The target is a bacterial 8-oxo-dGTP diphosphatase, an enzyme that clears an oxidized nucleotide before it can be built into DNA. The binding site spans a largely hydrophobic group of strands and a neighboring acidic loop that leads into a helix.

Target sequence: MKTILVTAGVIIEKKKILVAQRMEGAPRGLLWEFPGGKVKEGEDPREALRRELKEELDVDVEVGKILEVIFHPYPEYPILLLTYHCRIIKGIPKPIDCHDLRWVSLEELNELAMPPADEPIRKLLGSFF

Starting binder, a 63-residue minibinder: MSKEEKVKKEYEKLSPDGQKIFDAVLEIAKKYPDKNIDLELMVKLARMDPDAMLLAVKKILNQ

Structure prediction before any mutation:
């Protein structure tokens, strides 16, 4: 089974982290994740992340450094999750293509139910605050 | 197309510097066969975001 490239953005403002809740009917539905999406064939991962965050949240972002890379063998397909630091340069995030959207403190983040692939990102952020 | 042929095709698209970086990853994959480094994915990532490729390899080696 082919590994799927996925991107995610870590957006931090005023010591709060932006997280998005997955749609109820999706795999791992209603779990909280770092917002992002699949990389299209031939697409640069940073361009994919900018596109996904515009589509999902209606924000323009500056995509920064790669923070973390996670391989996870989900039953439906394995993913390679590329996680970037992001900064919103225009717009206010709206939950256009997710169930809900929250700005959470690190303590609140640690209490959220998140997909297994996102757990290493949560751990990394603990060392940054 | 075989996995080796797919890797070779993508390798040829890399710059000479990108090929040198990927050659180092190939040597790591040979040294640590039990880590099962996905060379088809790594060579594609080498062209798109070589920093992400290097981080991916580092994470795999530290597992």
């Amino acid at each position: 089974m082919k590994t799927i490239l996925v991107t995610a953005g870590v957006i931090i403002e005023k010591k709060k982290i932006l997280v998005a809740q997955r749609m109820e009917g999706a795999p791992r539905g209603l779990l909280w994740e770092f917002p992002g999406g699949k990389v299209k064939e031939g697409e640069d991962p940073r361009e994919a992340l900018r596109r996904e965050l515009k589509e999902e949240l209606d924000v323009d972002v500056e995509v920064g450094k790669i923070l973390e890379v996670i391989f996870h063998p989900y039953p439906e397909y394995p993913i390679l999750l590329l996680t970037y630091h992001c900064r919103i340069i225009k717009g206010i995030p709206k939950p256009i293509d997710c169930h809900d959207l929250r700005w959470v403190s690190l303590e609140e983040l640690n209490e959220l139910a998140m997909p297994p692939a996102d757990e290493p990102i949560r751990k990394l952020l603990g060392s940054f605050f | 197309m075989s996995k080796e042929e797919k890797v070779k095709k993508e390798y040829e698209k890399l710059s000479p510097d990108g090929q040198k970086i990927f050659d180092a990853v190939l040597e790591i994959a040979k040294k640590y066969p039990d880590k099962n480094i996905d060379l088809e994915l790594m060579v594609k990532l080498a062209r798109m975001d070589p920093d992400a490729m290097l981080l991916a390899v580092k994470k795999i080696l530290n597992q």

At the outset, the binder's third helix lies against the target's Thr3, Leu5, Leu80, Gly42 and Pro45, and its fourth against Ile66, Glu68 and Val69. Between those helices, binder Asp49 reaches the target's Arg46 and Tyr84. Nothing here was measured: all structures and binding effects are computational predictions.

We begin with Leu45 to Gly and Leu55 to Ile. By the model's reckoning, this variant binds more weakly than the starting design, which remains the running best. Leu45 grazed the target's Pro45, Leu80 and Leu82, while Leu55 rested on Glu68 and Val69. The variant cannot be placed reliably, perhaps because glycine removes hydrophobic surface and loosens the third helix.

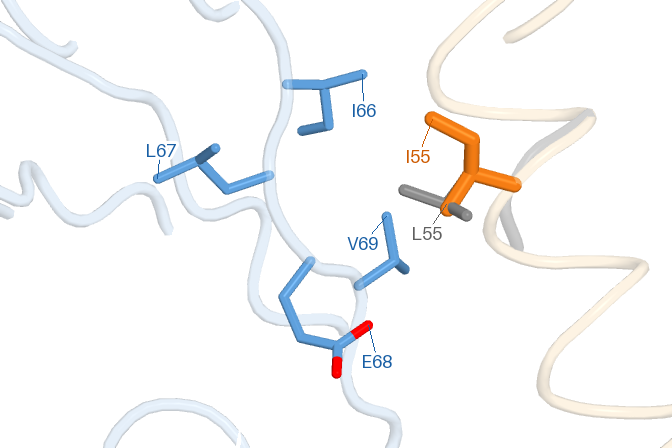
Leu55 to Ile near target Glu68 and Val69, overlaid on the earlier pose, with the old side chain gray, the new one orange and target residues blue. In every panel, a dashed line is a polar contact in that particular model; the text follows the consensus of the predictions, so the two can differ.

The variant with Ala52 to Glu and Leu55 to Ile is predicted to preserve affinity, and the running best stays. The binder shifts, and Glu52 takes over Asp49's bonds to the target's Arg46 and Tyr84, which looks like an even trade. Ile55 keeps only Val69, but its tolerance here points toward the glycine as the earlier problem.

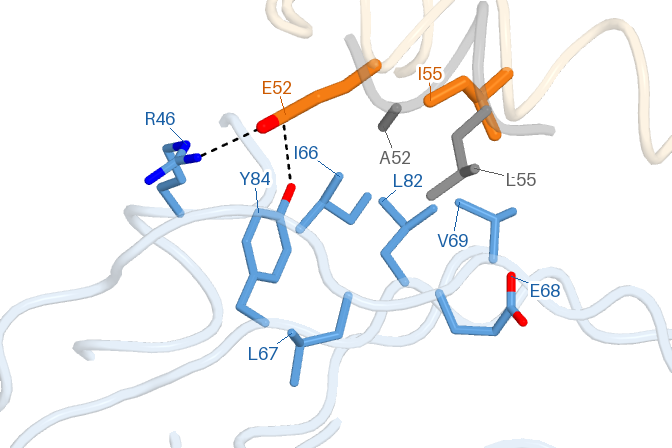
Ala52 to Glu and Leu55 to Ile, with target Arg46, Ile66, Val69 and Tyr84.

With Gly18 to Asp and Leu41 to Glu, predicted association is disfavored relative to the running best. No dependable binding arrangement emerges. Leu41 touched the target's Thr3, Leu5 and Leu80, where a charge may be unwelcome, though Asp18, away from the interface, could also disturb the binder's second helix.

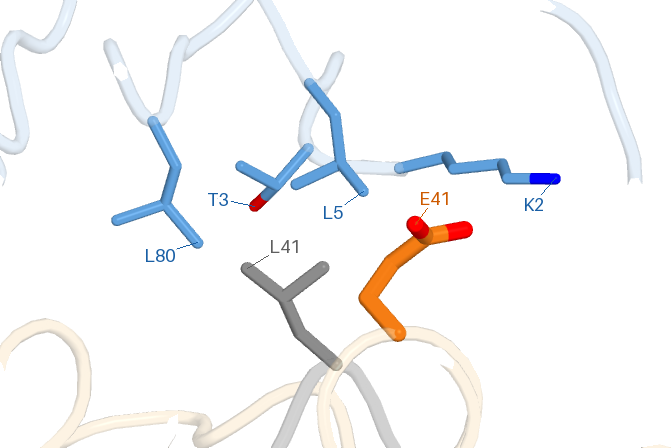
Leu41 to Glu beside target Lys2, Thr3, Leu5 and Leu80.

Met48 to Phe and Leu55 to Met give a far stronger predicted binder, which becomes the running best. Met48 touched the target's Gly42 and Pro45, whereas Phe48 covers the whole stretch from one to the other. Met55 adds Ile66 to leucine's contacts. A flat ring plausibly suits the loop and proline, but either mutation could contribute.

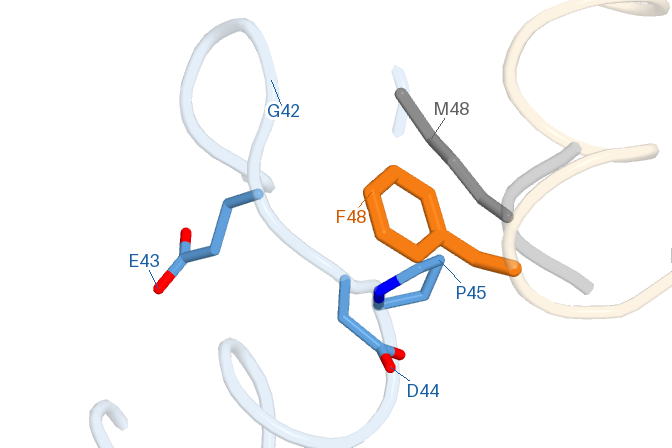
Met48 to Phe against target Gly42, Glu43, Asp44 and Pro45.

By the model's reckoning, Phe48 to Gly is far weaker than the running best. With no side chain to cover the target's Gly42 to Pro45, the binder finds no convincing placement. This lone mutation suggests that the ring is an anchor, although glycine may also destabilize the helix.

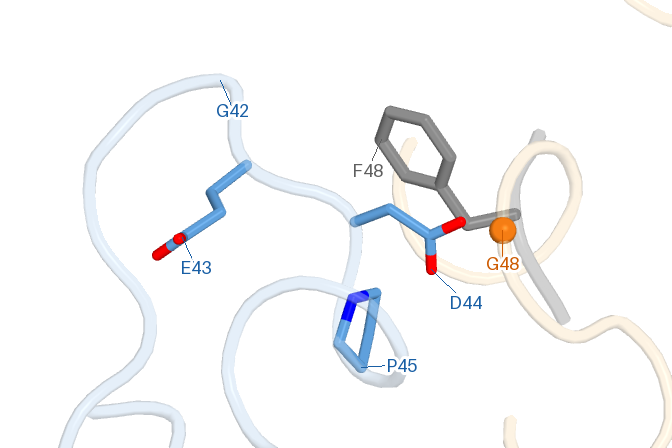
Phe48 to Gly beside target Gly42 through Pro45.

Ala56 to Gly is predicted to enhance affinity and is carried forward. Alanine rested against the target's Leu80, while glycine only brushes Leu80 and Val69. Elsewhere, binder Asp38 gains a hydrogen bond to the backbone of target Thr3. Removing the methyl group may let the helix sit more comfortably.

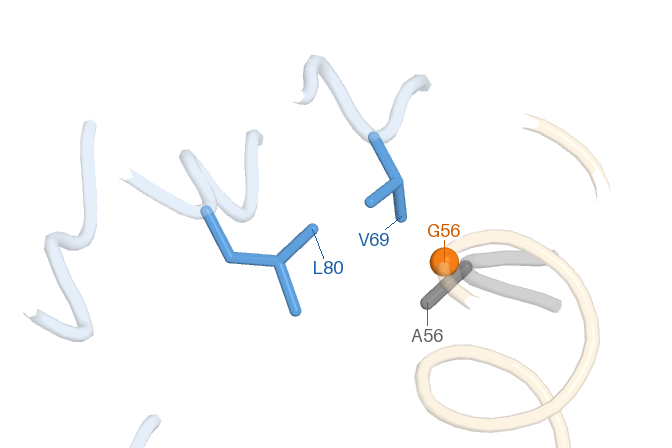
Ala56 to Gly near target Val69 and Leu80.

For the binder carrying Gly56 to Phe and Gln63 to Leu, modelled association is strongly disfavored. Phe56 reaches the target's Val69, Phe71 and Leu80, but binder residues 60 and 63 both lose Phe71. The ring may wedge the surfaces apart, or Gln63 may be missed.

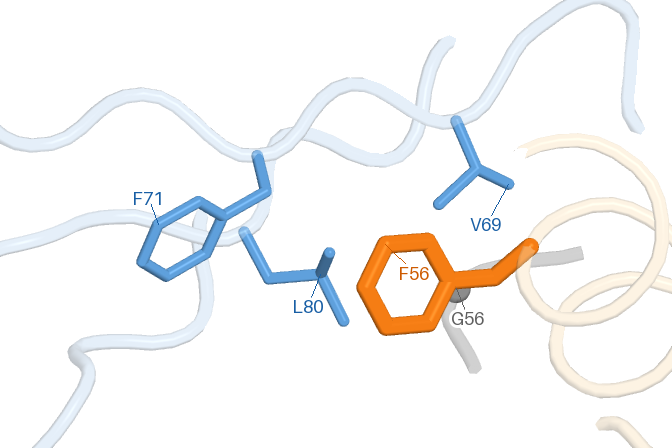
Gly56 to Phe among target Val69, Phe71 and Leu80.

Combining Phe48 to Gln with Gln63 to Leu yields a far weaker predicted binder. Gln48 keeps a backbone hydrogen bond to the target's Arg46 and touches Pro45, but leaves the loop uncovered. Leu63 again loses Phe71, so the two losses cannot be separated.

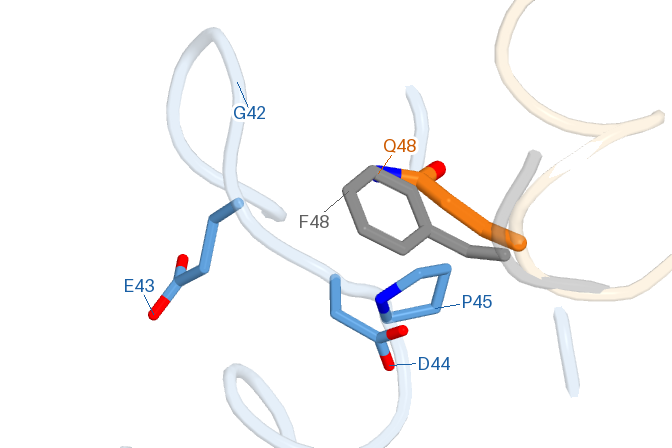
Phe48 to Gln beside target Gly42 through Pro45.

The model puts Asp49 to Ser with Ile60 to Met far below the running best. Serine loses both the salt bridge to the target's Arg46 and the hydrogen bond to Tyr84. Met60 still touches Phe71 as isoleucine did, making the missing carboxylate the likelier cause.

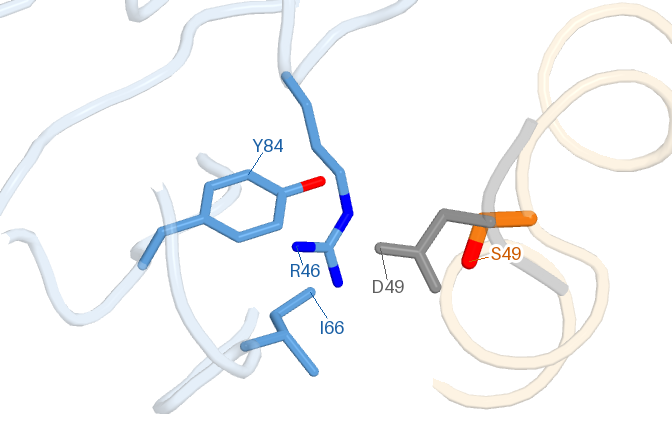
Asp49 to Ser near target Arg46, Ile66 and Tyr84.

Glu40 to Phe with Leu45 to Asp is predicted to lower affinity sharply. Glu40 had no lasting target contact, and the variant's placement is uncertain. Aspartate probably pays heavily to shed water where leucine approached the target's Pro45, Leu80 and Leu82.

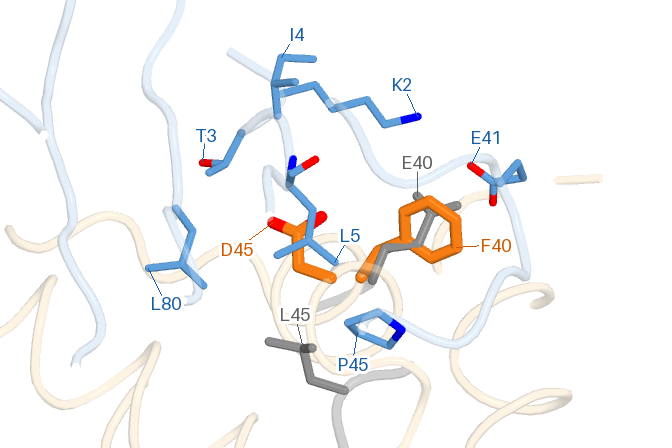
Leu45 to Asp and Glu40 to Phe overlaid on the earlier pose, with target Thr3, Leu5, Pro45 and Leu80.

With Leu41 to Gln and Asp51 to Glu, predicted association is favored, giving a new running best. Gln41 gives up the target's Leu80, keeps Leu5 and hydrogen-bonds to the Thr3 backbone as binder Asp38 lets go of it. The longer Glu51 settles against Ile66, which aspartate only skimmed. Either could help, and position 41 evidently accepts a neutral polar group.

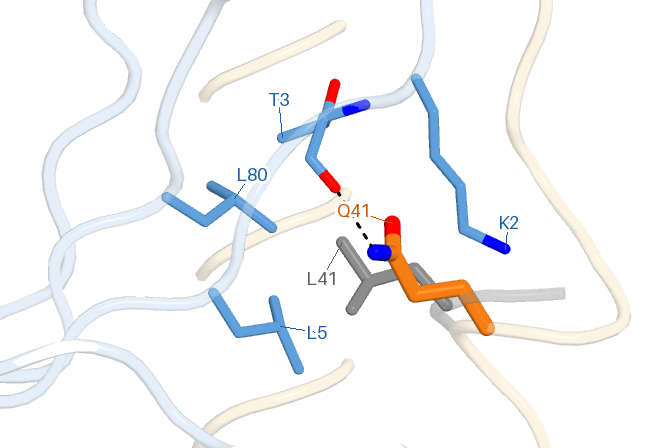
Leu41 to Gln beside target Thr3, Leu5 and Leu80.

Introducing Leu39 to Pro and Lys59 to Ile produces a much weaker binder in the model. Lys59 formed a salt bridge with the target's Glu68 and a hydrogen bond to the Val69 backbone; isoleucine trades these for nonpolar contact with Ile70 and Phe71. Position 39 stays off the interface, but proline could distort its helix.

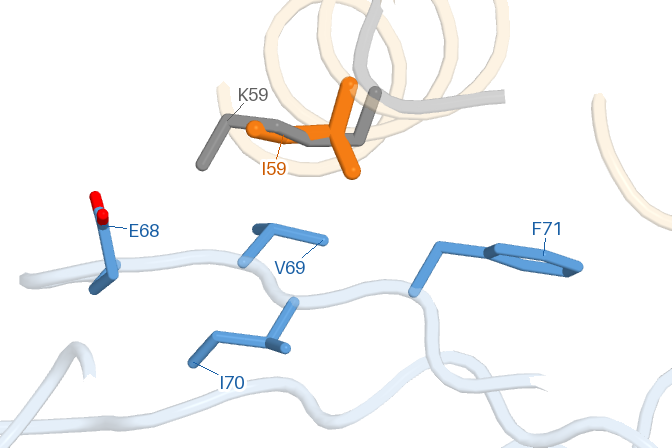
Lys59 to Ile along target Glu68, Val69, Ile70 and Phe71.

By the model's reckoning, Ile21 to Lys with Ile28 to Leu binds more strongly, and both mutations are kept. These positions lie in the second helix and have no steady target contact before or after. Binder Phe48 recovers a contact with target Gly42, but the contacts do not really explain the gain.

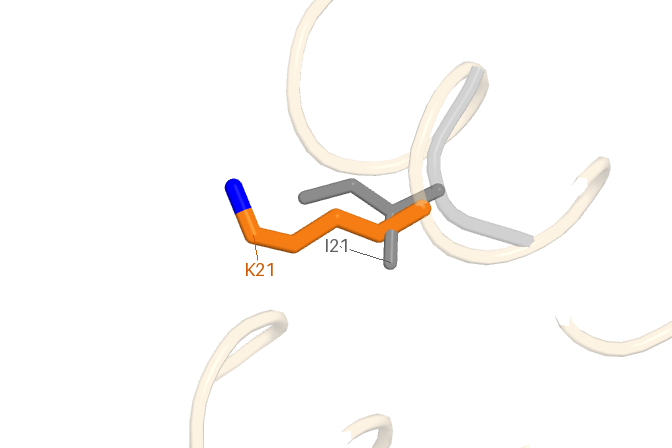
Ile21 to Lys, with no target residue near enough to draw.

Leu45 to Trp with Lys59 to Arg is predicted to lower affinity. Arginine preserves lysine's polar bonds. Trp45 moves from the target's Pro45 to Leu5, Leu80 and Leu82, while the binder's Asp49 loses Tyr84 and its Gln41 loses Leu5. The bulky ring may be displacing its neighbors.

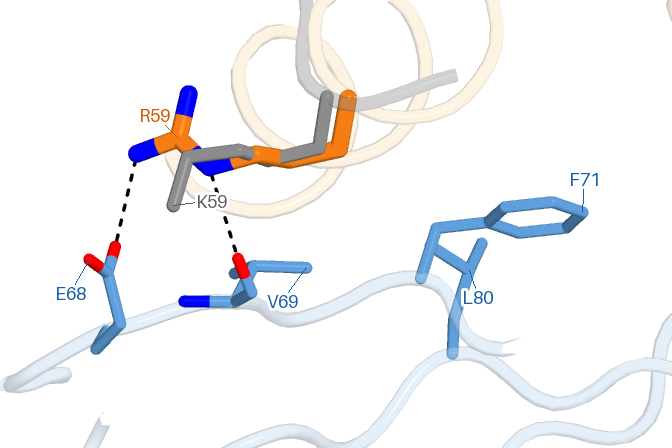
Lys59 to Arg near target Glu68, Val69, Phe71 and Leu80.

For Glu51 to Arg, modelled association is on par with the running best, which keeps its glutamate. Both side chains lie against the target's Ile66, suggesting that reach matters more here than the sign of the charge.

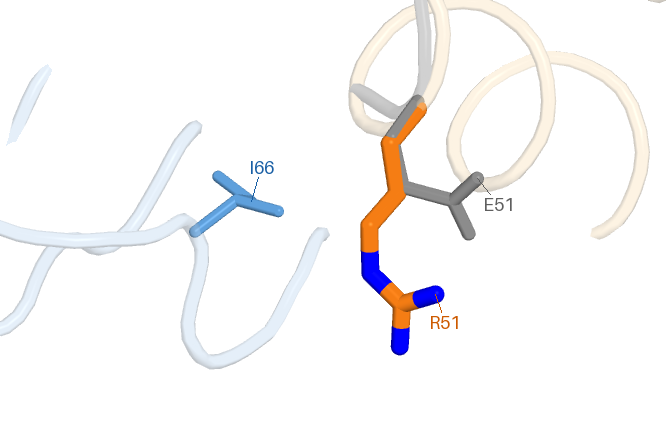
Glu51 to Arg beside target Ile66.

Met55 to Trp and Lys59 to Leu make a weaker predicted binder. Trp55 keeps the target's Glu68 and Val69 but loses Ile66. Leu59 touches Val69 and Ile70 without lysine's polar bonds. Extra hydrophobic surface apparently fails to cover these losses.

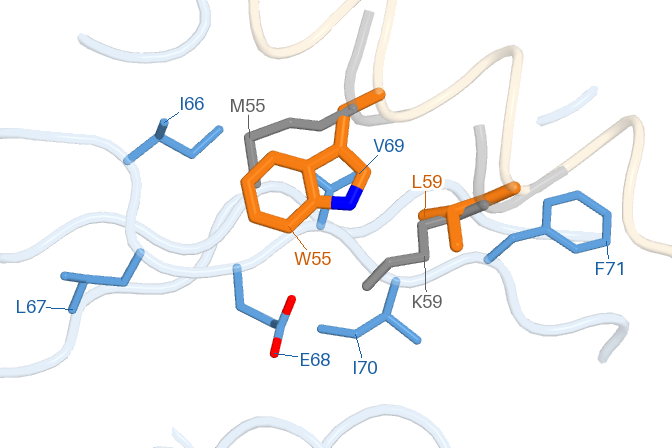
Met55 to Trp and Lys59 to Leu along target Ile66 through Phe71.

The model rates Lys59 to Trp with Ile60 to Val as weaker than the running best. Trp59 spreads over the target's Glu68, Ile70, Phe71 and Pro120 and hydrogen-bonds to the Phe71 backbone. However, lysine's salt bridge and Val69 bond are gone, and the shorter Val60 no longer reaches Leu80; either mutation may be responsible.

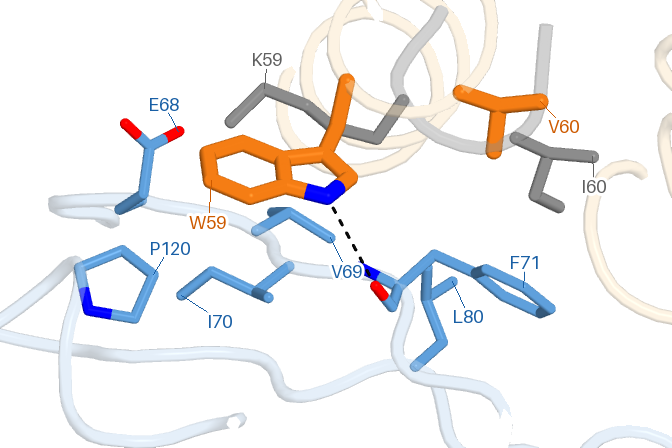
Lys59 to Trp and Ile60 to Val, with target Glu68, Phe71, Leu80 and Pro120.

Phe48 to Val with Ala52 to Asp is predicted to cut affinity sharply. The binder adopts a different pose in which neither residue holds the target. Valine is probably too small to replace the ring over Gly42 to Pro45, and aspartate may fit poorly where alanine met Ile66.

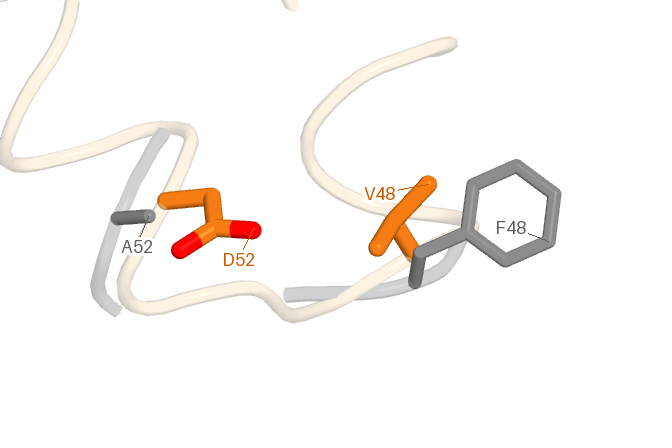
Phe48 to Val and Ala52 to Asp, with the old binder overlaid on the new pose and no target residue near enough to draw.

With Leu45 to Met and Ile60 to Ala, predicted association is strongly disfavored. Met45 exchanges the target's Pro45 for Leu5 and Leu82. Ala60 keeps Phe71 but loses Leu80, and neighboring Lys59 drops its bond to the target's Val69 backbone. Both helices may be seated less well.

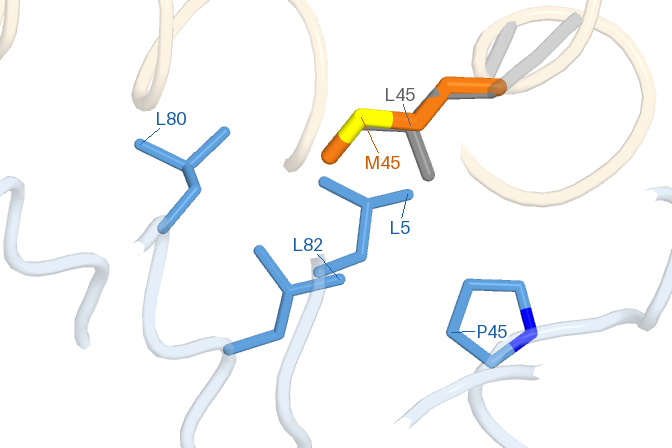
Leu45 to Met among target Leu5, Pro45, Leu80 and Leu82.

The overall best carries Ile21 to Lys, Ile28 to Leu, Leu41 to Gln, Met48 to Phe, Asp51 to Glu, Leu55 to Met and Ala56 to Gly. It is predicted to bind far better than the starting design, with a confidently modelled interface.

Final sequence: MSKEEKVKKEYEKLSPDGQKKFDAVLELAKKYPDKNIDLEQMVKLARFDPEAMLMGVKKILNQ

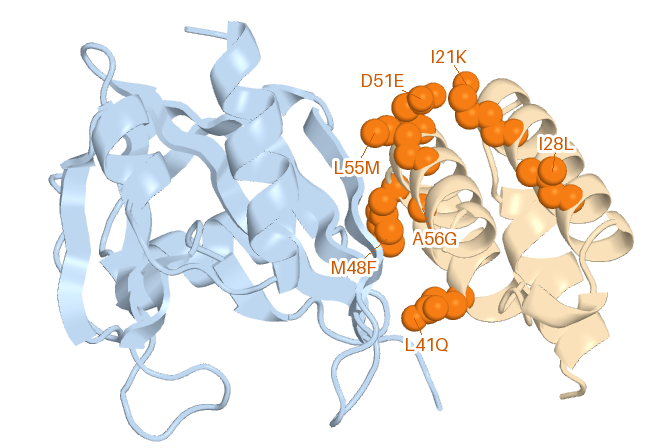
The final complex, with the target pale blue, the binder pale orange and side chains that differ from the start as orange spheres.

For this target, the predictions favor an aromatic ring at binder position 48 over the target's Gly42 to Pro45, and minimal bulk at 56 near Leu80. These two positions have the clearest support, since each was mutated alone. The polar anchors are a carboxylate at 49 for the target's Arg46 and Tyr84, and lysine at 59 for Glu68 and the Val69 backbone.

Around them, the favored binder places Gln41 by the target's Thr3 and Leu5, Leu45 on Pro45, Met55 across Ile66, Glu68 and Val69, Ile60 on Phe71 and Leu80, and Gln63 on Phe71. A long side chain of either charge serves at 51, beside Ile66.

The predictions discourage shrinking residues 48 or 60, replacing Leu45, adding a ring at 56, or swapping Lys59 for a hydrophobe, though most of this evidence comes from paired mutations. Large side chains that touch more of the target repeatedly appear in weaker predicted binders, so extra contact is worth checking against the interactions it displaces.